The target is a bacterial HTH arsR-type domain-containing protein, with this sequence: MLLVANPKSIEIQAKLFRGFSDPSRLSILTALHGGALTVSEIVEATGLTQSNVSNHLACLRDCGLVAAEQQGRFVYYELSDKRVGRLLILADELLADVAKGVYECTRYTIKDAKNG

We start from this 85-residue minibinder: EEELRRAIERLKRLLRLIKESLRANDPERAMEYFEEAYAFFQEVFLDFAKSGESELVRQFLRLRRELAAAYVAIKRQRRRKAAQQ

Here is the predicted structure of the unmutated complex.
Amino acid sequence: MLLVANPKSIEIQAKLFRGFSDPSRLSILTALHGGALTVSEIVEATGLTQSNVSNHLACLRDCGLVAAEQQGRFVYYELSDKRVGRLLILADELLADVAKGVYECTRYTIKDAKNG
Amino acid sequence: EEELRRAIERLKRLLRLIKESLRANDPERAMEYFEEAYAFFQEVFLDFAKSGESELVRQFLRLRRELAAAYVAIKRQRRRKAAQQ
């Protein structure tokens, strides 16, 4: 990851972070941190609906954050790269220190997360 | 703070029970403990987030990752047992 003054490179980086910012997508990515799962197993792990999980997996796959592999009769999804998992761990480490401030922040709301 | 420490200890105990059930080749029992841990995790999350107790939040988030790994282990064992029958 880099910090660059070029506006287009910052815009692309921001788009990557918007891919992570959805609570449903974060839940799916967190479930996959433990290993590969089928859609039904992700549904069970996250409590999301099957259509919601399928839609978000399609988005995550198109963005390159998850990969799908057929193993017998089932399609298994997994994080596409170890760095996706490392980013989630780093985010947890930061969150441990800033969680209260994030929770109390009035500039970021559920509505902001929906609009992106 | 004392409530948060009790919550951490309960989650650790549930994770131990999951691991013991898997060692005993009983993934259904492991799944029962997992469901209890998952439900409790959701009950207490905001208390940790609001607390400002960085070390306890760090432990909580580590246990969340362990729970995700435990889920995958349970599913793997179920698949293995189904293949043996």

Structures and outcomes alike are computed, not measured, with each effect inferred from how a model scores the predicted interface.

Our first candidate carries p.Arg58His/p.Val72Leu, and it ranks lower than the starting design, our initial baseline. Both positions lie on the binder's third helix. Arg58 forms salt bridges with the target's Glu93 and Asp97, while Val72 rests against a target loop at Gly34, Gly35 and Leu37. A shorter, mostly neutral histidine probably cannot keep those bridges, but the candidate's placement is too uncertain to tell.

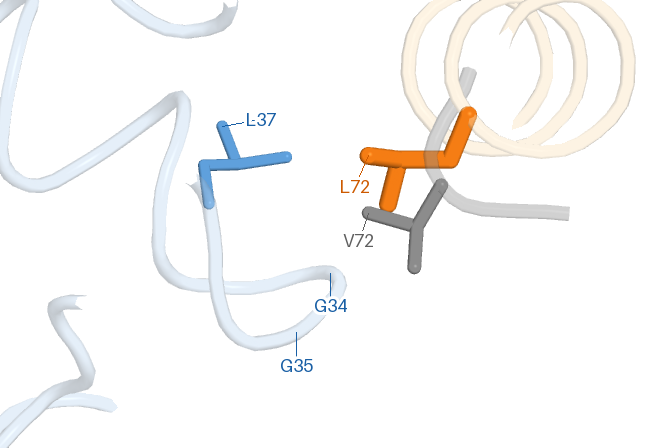
The binder's p.Val72Leu is shown with the old side chain in gray, the new one in orange, and target residues Gly34, Gly35 and Leu37 in blue. These views use one predicted model apiece and draw its polar contacts as dashes; the discussion ignores those that don't recur across predictions.

With p.Arg58Glu/p.Arg64His, the binder is predicted to bind more weakly. In the baseline, Arg64, also on helix 3, pairs with the target's Asp92. So we remove two positive charges facing an acidic patch and add a negative one. Repulsion is plausible, though we have no reliable new contacts to inspect.

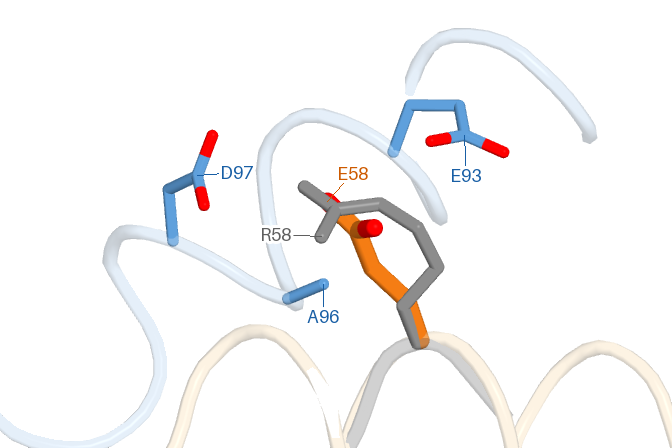
Here p.Arg58Glu is overlaid on the baseline pose, beside target residues Glu93, Ala96 and Asp97.

Next comes p.Met31Arg/p.Val57Phe, which is about level by the score, so the baseline stays. On binder helix 2, Met31 only grazes the target's Glu44, and arginine finds no lasting partner. On helix 3, Phe57 extends valine's contact with target Ala96 to Leu95 and Ala99, but the binder's Leu61 loses touch with Leu95. The packing changes may simply cancel.

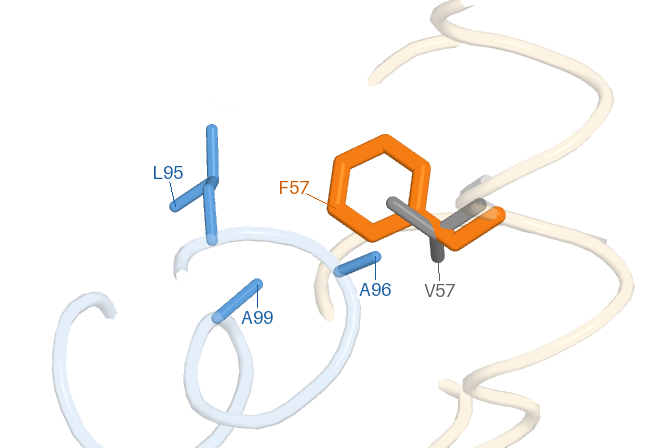
The substitution p.Val57Phe appears with target residues Leu95, Ala96 and Ala99.

The combination p.Val57Ile/p.Arg58His/p.Lys75Tyr is expected to hurt. Lys75, farther along binder helix 3, lies against the target's Glu41 and forms a salt bridge with its Glu44. Replacing both Lys75 and Arg58 probably costs charge pairs in two separate patches. The complex cannot be modelled with confidence, and isoleucine's share is unknown.

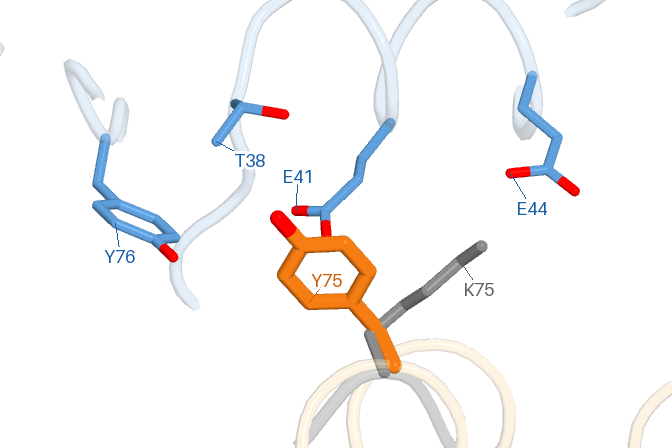
Laid onto the baseline pose, p.Lys75Tyr is shown with target residues Thr38, Glu41, Glu44 and Tyr76.

Now consider p.Tyr38Val/p.Tyr71Lys, which is inferior by the score. Tyr38 on binder helix 2 only brushes the target. Tyr71 on helix 3, however, nestles among the target's Leu37, Glu41, Glu44 and Ala45, hydrogen bonding to Glu44 and the Glu41 backbone. Losing that ring is the likelier cause, although the new arrangement is unresolved.

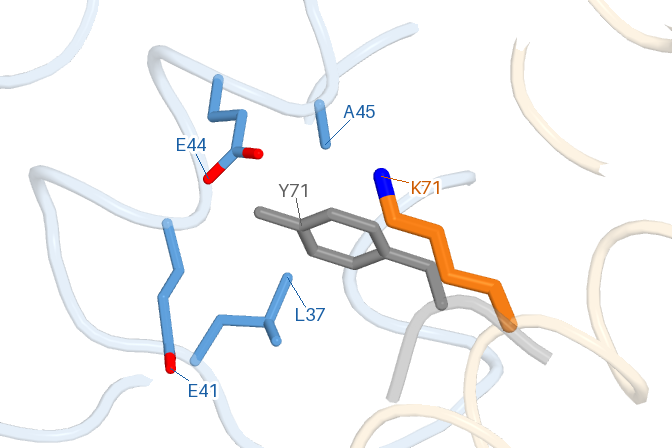
Target residues Leu37, Glu41, Glu44 and Ala45 are drawn around p.Tyr71Lys.

For p.Lys50Arg/p.Lys75Arg, the ranking is essentially unchanged, and we keep the baseline. The binder's Lys50, on helix 2, leans on target Tyr103, and its Lys75 pairs with target Glu44. Arginine preserves a long, positive side chain at both sites, which may explain the tie, but no dependable pose confirms it.

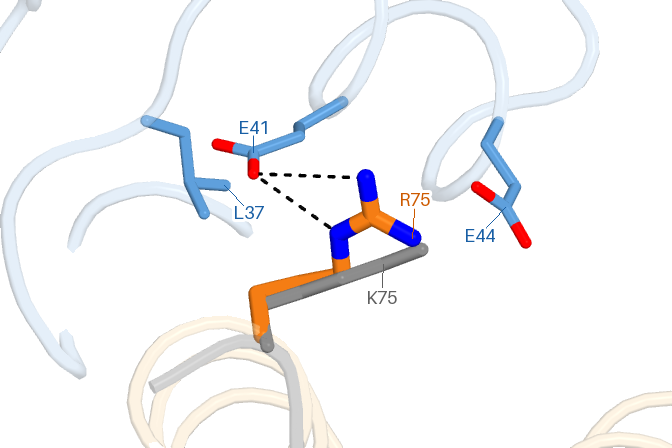
This view shows p.Lys75Arg with target residues Leu37, Glu41 and Glu44.

The candidate p.Leu61Phe/p.Val72Leu gives a predicted loss. Leu61, on binder helix 3, fits against the target's Asp92, Leu95 and Ala96, while Val72 meets the target's glycine pair. Both replacements are larger and might crowd these surfaces. That remains a guess, since the model cannot settle where this binder sits.

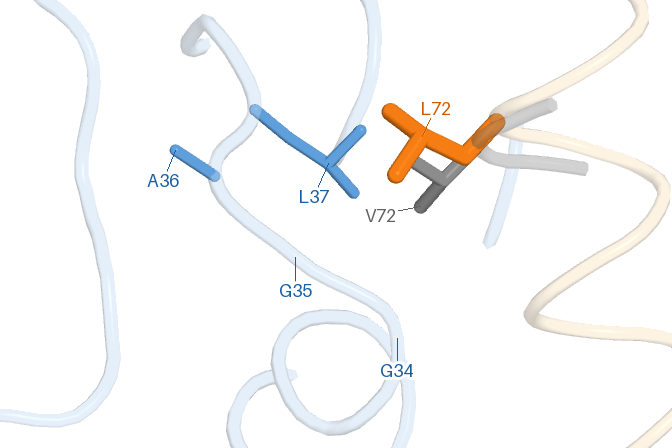
We see p.Val72Leu beside target residues Gly34, Gly35, Ala36 and Leu37.

With p.Leu61Met/p.Lys75Tyr, the design ranks lower. A flexible methionine replaces the branched leucine against the target helix, and tyrosine removes the charge that pairs with target Glu44. Either could matter, and the predicted geometry is too doubtful to help us choose.

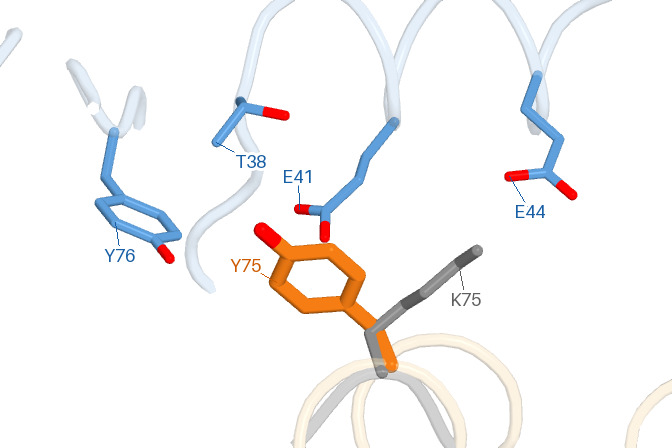
This candidate's p.Lys75Tyr is superimposed on the baseline pose, near target residues Thr38, Glu41, Glu44 and Tyr76.

Take p.Tyr71Phe/p.Lys75Ala, which is predicted to bind far more tightly and becomes the baseline. Phe71 gives up tyrosine's hydrogen bonds but keeps its packing against the target's Leu37, Glu41, Glu44 and Ala45. Ala75 still touches target Glu41, and the salt bridge to Glu44 passes to the binder's Arg78. Elsewhere, binder Tyr38 gains a hydrogen bond to the backbone of target Thr46, and binder Ala68 meets target Thr30. Trimming the two side chains may let the helices seat better, though we cannot credit either substitution alone. Notice that a design can shed polar contacts and still rank higher.

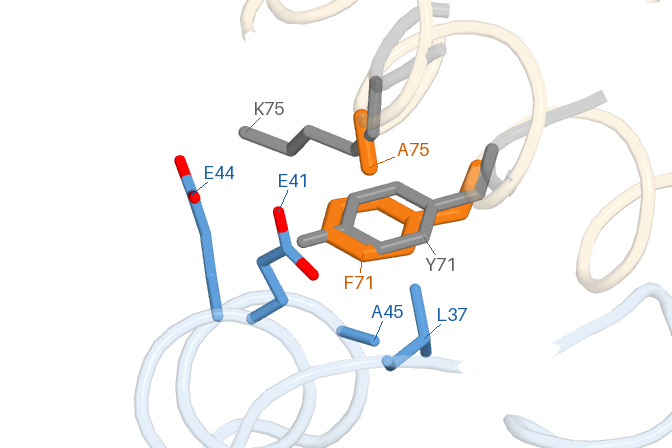
Both p.Tyr71Phe and p.Lys75Ala are shown with target residues Leu37, Glu41, Glu44 and Ala45.

On that background, p.Tyr38Lys/p.Ala49Met is superior by the score, and we carry both forward. Met49, on binder helix 2, keeps alanine's backbone hydrogen bond with target Lys100 and adds packing against Leu95 and Ala99. Lys38 hydrogen bonds to the target backbone at Glu44, where tyrosine used Thr46, and binder Arg58 gains packing against target Glu93. Covering more nonpolar surface with methionine is a reasonable explanation, but lysine may contribute too.

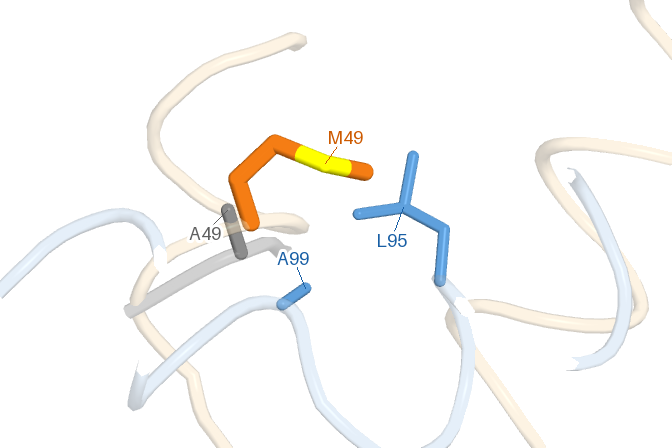
The substitution p.Ala49Met is drawn with target residues Leu95 and Ala99.

Then we have p.Lys50Arg/p.Ser54Asp, a predicted loss. Arg50 keeps the contact with target Tyr103. Ser54, on binder helix 3, hydrogen bonds to the target's Asp97 and the backbone of Ala96; aspartate loses both bonds and sets its negative charge beside Asp97. The binder's Arg58 also loses its bridge to target Glu93. Since Arg50 appeared in an earlier tie, suspicion falls on the aspartate.

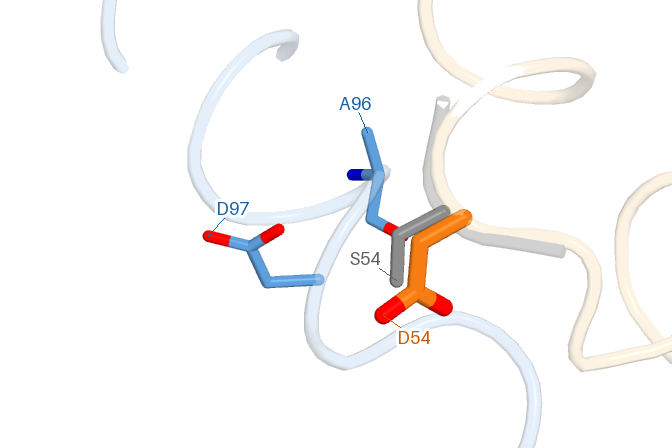
Target residues Ala96 and Asp97 accompany p.Ser54Asp.

The pair p.Leu46Gly/p.Arg58Ile ranks lower than the baseline. Leu46, on binder helix 2, rests on target Tyr103, a contact glycine cannot maintain. Ile58 still touches target Ala96 but has no charge for Glu93 or Asp97, and binder Met49 slips off target Ala99. Lost packing and lost salt bridges may both count, as may glycine's tendency to loosen a helix.

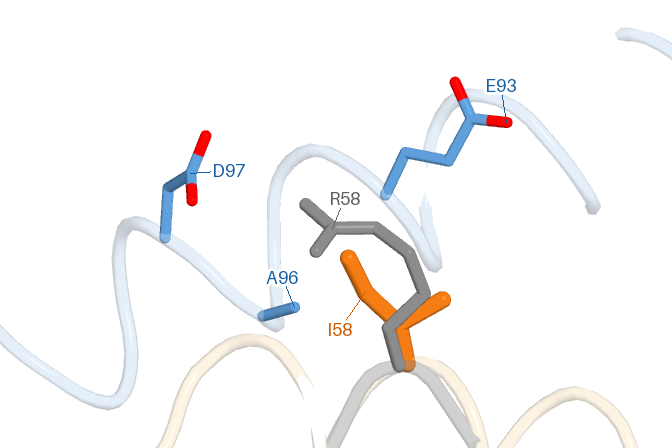
Here is p.Arg58Ile with target residues Glu93, Ala96 and Asp97.

With p.Arg58Trp/p.Phe71Lys, binding is predicted to be far weaker. Trp58 lies against the target's Asp92 and Glu93 without arginine's salt bridges. Lys71 gains a bridge to target Glu44 but abandons the ring's contacts with Leu37 and Glu41. The whole binder shifts, and its Met31 and Phe34 lose their packing. Apparently the new charge pair cannot repay what these substitutions remove.

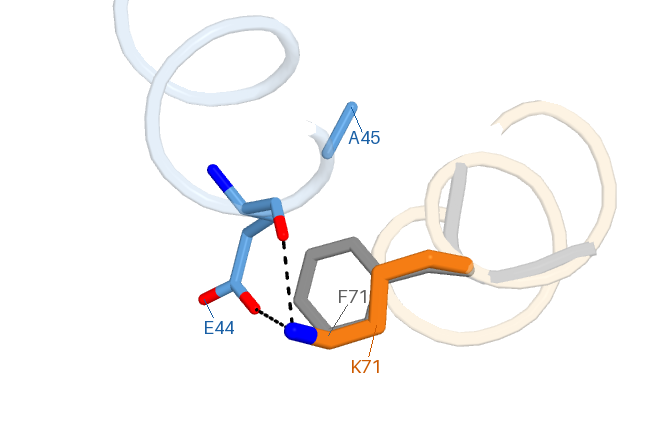
With the baseline binder laid onto the new pose, p.Phe71Lys appears beside target residues Glu44 and Ala45.

Next, p.Glu1Ser/p.Phe34Trp/p.Glu35Arg ranks higher, and all three enter the baseline. On binder helix 2, Glu35 sits close to the target's equally negative Glu44, and arginine turns that encounter into a salt bridge. Trp34 covers target Ala45, as phenylalanine did, while position 1 makes no stable contact either way. The binder's Lys38 moves its hydrogen bond to the backbone of target Ala45, and its Arg64 replaces Ala68 against target Thr30. The charge reversal is the most persuasive explanation, although it is not tested alone.

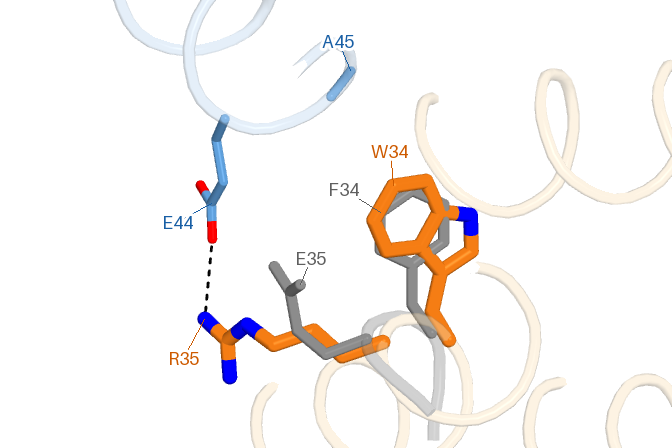
Both p.Phe34Trp and p.Glu35Arg are drawn with target residues Glu44 and Ala45.

The candidate p.Lys50Phe/p.Arg58Tyr/p.Arg79Val is far inferior by the score. Phe50 spreads across the target's Ala99, Lys100 and Tyr103, but Tyr58 retains only packing where arginine also paired charges. Arg79, late in binder helix 3, bridges to target Glu41, bonds to the Ala36 backbone and leans on Tyr76; valine scarcely reaches that surface. The binder's Met49 and Ser54 also lose hydrogen bonds to the target backbone. Extra nonpolar contact seems a poor exchange for this polar network.

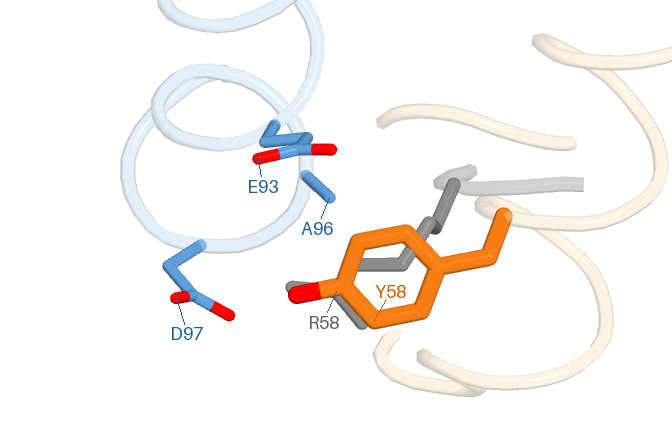
This view shows p.Arg58Tyr with target residues Glu93, Ala96 and Asp97.

Making p.Lys50Phe/p.Val72Asn is expected to hurt. Phe50 now touches the target's Lys100 and Glu104 as well as Tyr103. Asn72 hydrogen bonds to the target backbone at Gly35 and Ala36 but loses valine's contact with Leu37. Burying an amide means stripping away its water, and the new bonds may not cover that cost. We cannot rule out a penalty from phenylalanine either.

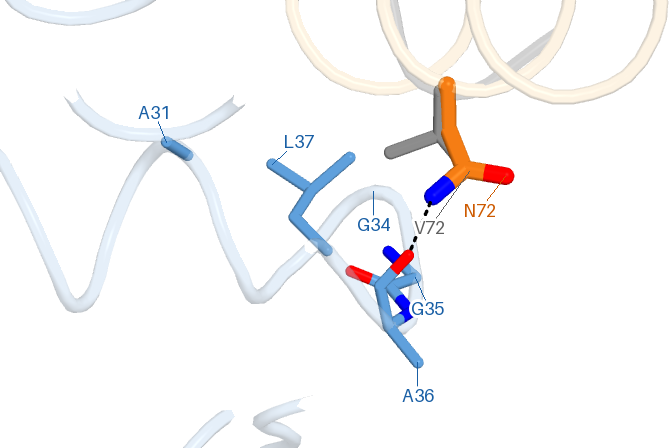
Target residues Ala31, Gly34, Gly35, Ala36 and Leu37 are shown with p.Val72Asn.

For p.Lys50Arg/p.Ser54Asp/p.Ala75Glu, we get a large predicted loss. Arg50 again stays on target Tyr103, and Asp54 again faces target Asp97. Glu75 adds contact with the target's Leu37 but brings a negative charge close to its Glu41 and Glu44. The drop exceeds that of the first two substitutions together, which suggests added repulsion, though the baseline has changed in between.

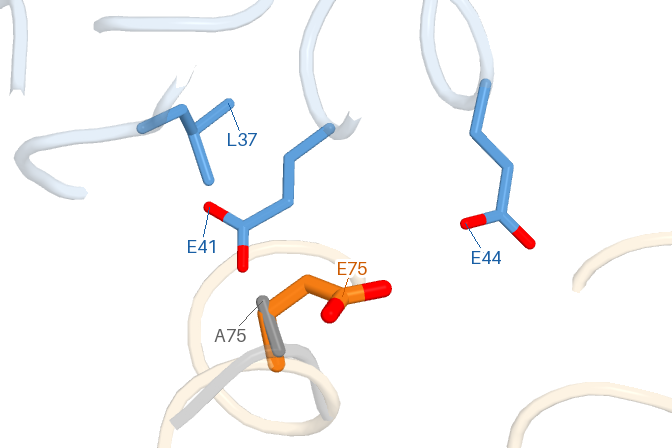
We see p.Ala75Glu beside target residues Leu37, Glu41 and Glu44.

With p.Gly52Lys/p.Arg64Met, the design ranks far lower. Lys52, in the loop between binder helices 2 and 3, lies against target Lys100, which glycine hardly reached. Met64 loses both arginine's salt bridge to target Asp92 and its contact with Thr30, and binder Ser54 lets go of target Asp97. The missing arginine is a likely cause, but replacing a loop glycine could also strain the turn.

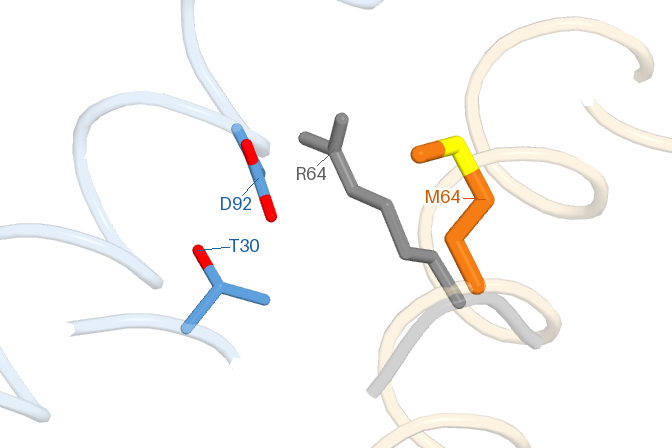
The substitution p.Arg64Met appears with target residues Thr30 and Asp92.

The best design overall therefore carries p.Glu1Ser/p.Phe34Trp/p.Glu35Arg/p.Tyr38Lys/p.Ala49Met/p.Tyr71Phe/p.Lys75Ala. It ranks far higher than the start, and its interface is predicted with confidence. Here is its sequence: SEELRRAIERLKRLLRLIKESLRANDPERAMEYWREAKAFFQEVFLDFMKSGESELVRQFLRLRRELAAAFVAIARQRRRKAAQQ

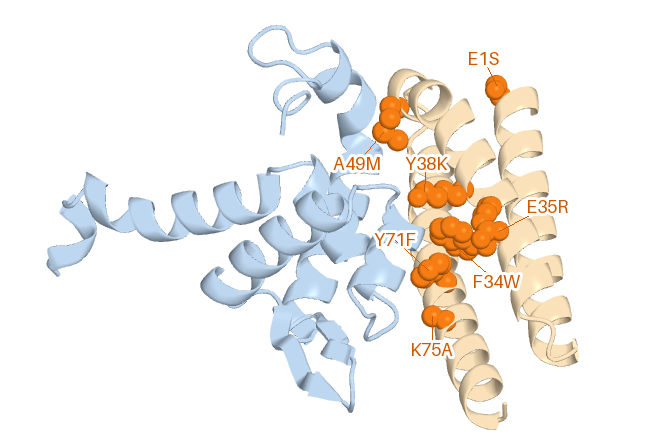
The whole final complex is shown with the target in pale blue, the binder in pale orange, and side chains that differ from the start as orange spheres.

So what does this target want from a binder? Because the substitutions come in groups, each preference is an inference, but the predictions favor positive charge facing two acidic patches. The binder's Arg58, Arg64 and Arg65 serve the target's Asp92, Glu93 and Asp97, while its Arg35, Arg78 and Arg79 serve the target's Glu41 and Glu44. Every candidate that replaces Arg58 or Arg64 ranks lower.

Among those charges, the predictions favor well-fitted nonpolar side chains. On one side, binder Phe71 lies over target Leu37 and Ala45, supported by Val72 against the target's glycine loop, an aromatic ring at 34 and a small alanine at 75. On the other, binder Met49, Val57 and Leu61 cover target Leu95, Ala96 and Ala99, with binder Leu46 and Lys50 against target Tyr103. A small, neutral hydrogen bond donor suits binder position 54, and lysine at 38 can reach the target backbone.

The predictions argue against acidic residues at binder positions 35, 54, 58 and 75, against lysine in place of the ring at 71, and more tentatively against leucine or asparagine at 72 and tyrosine at 75. Above all, they favor adding packing only where the arginine salt bridges can stay intact.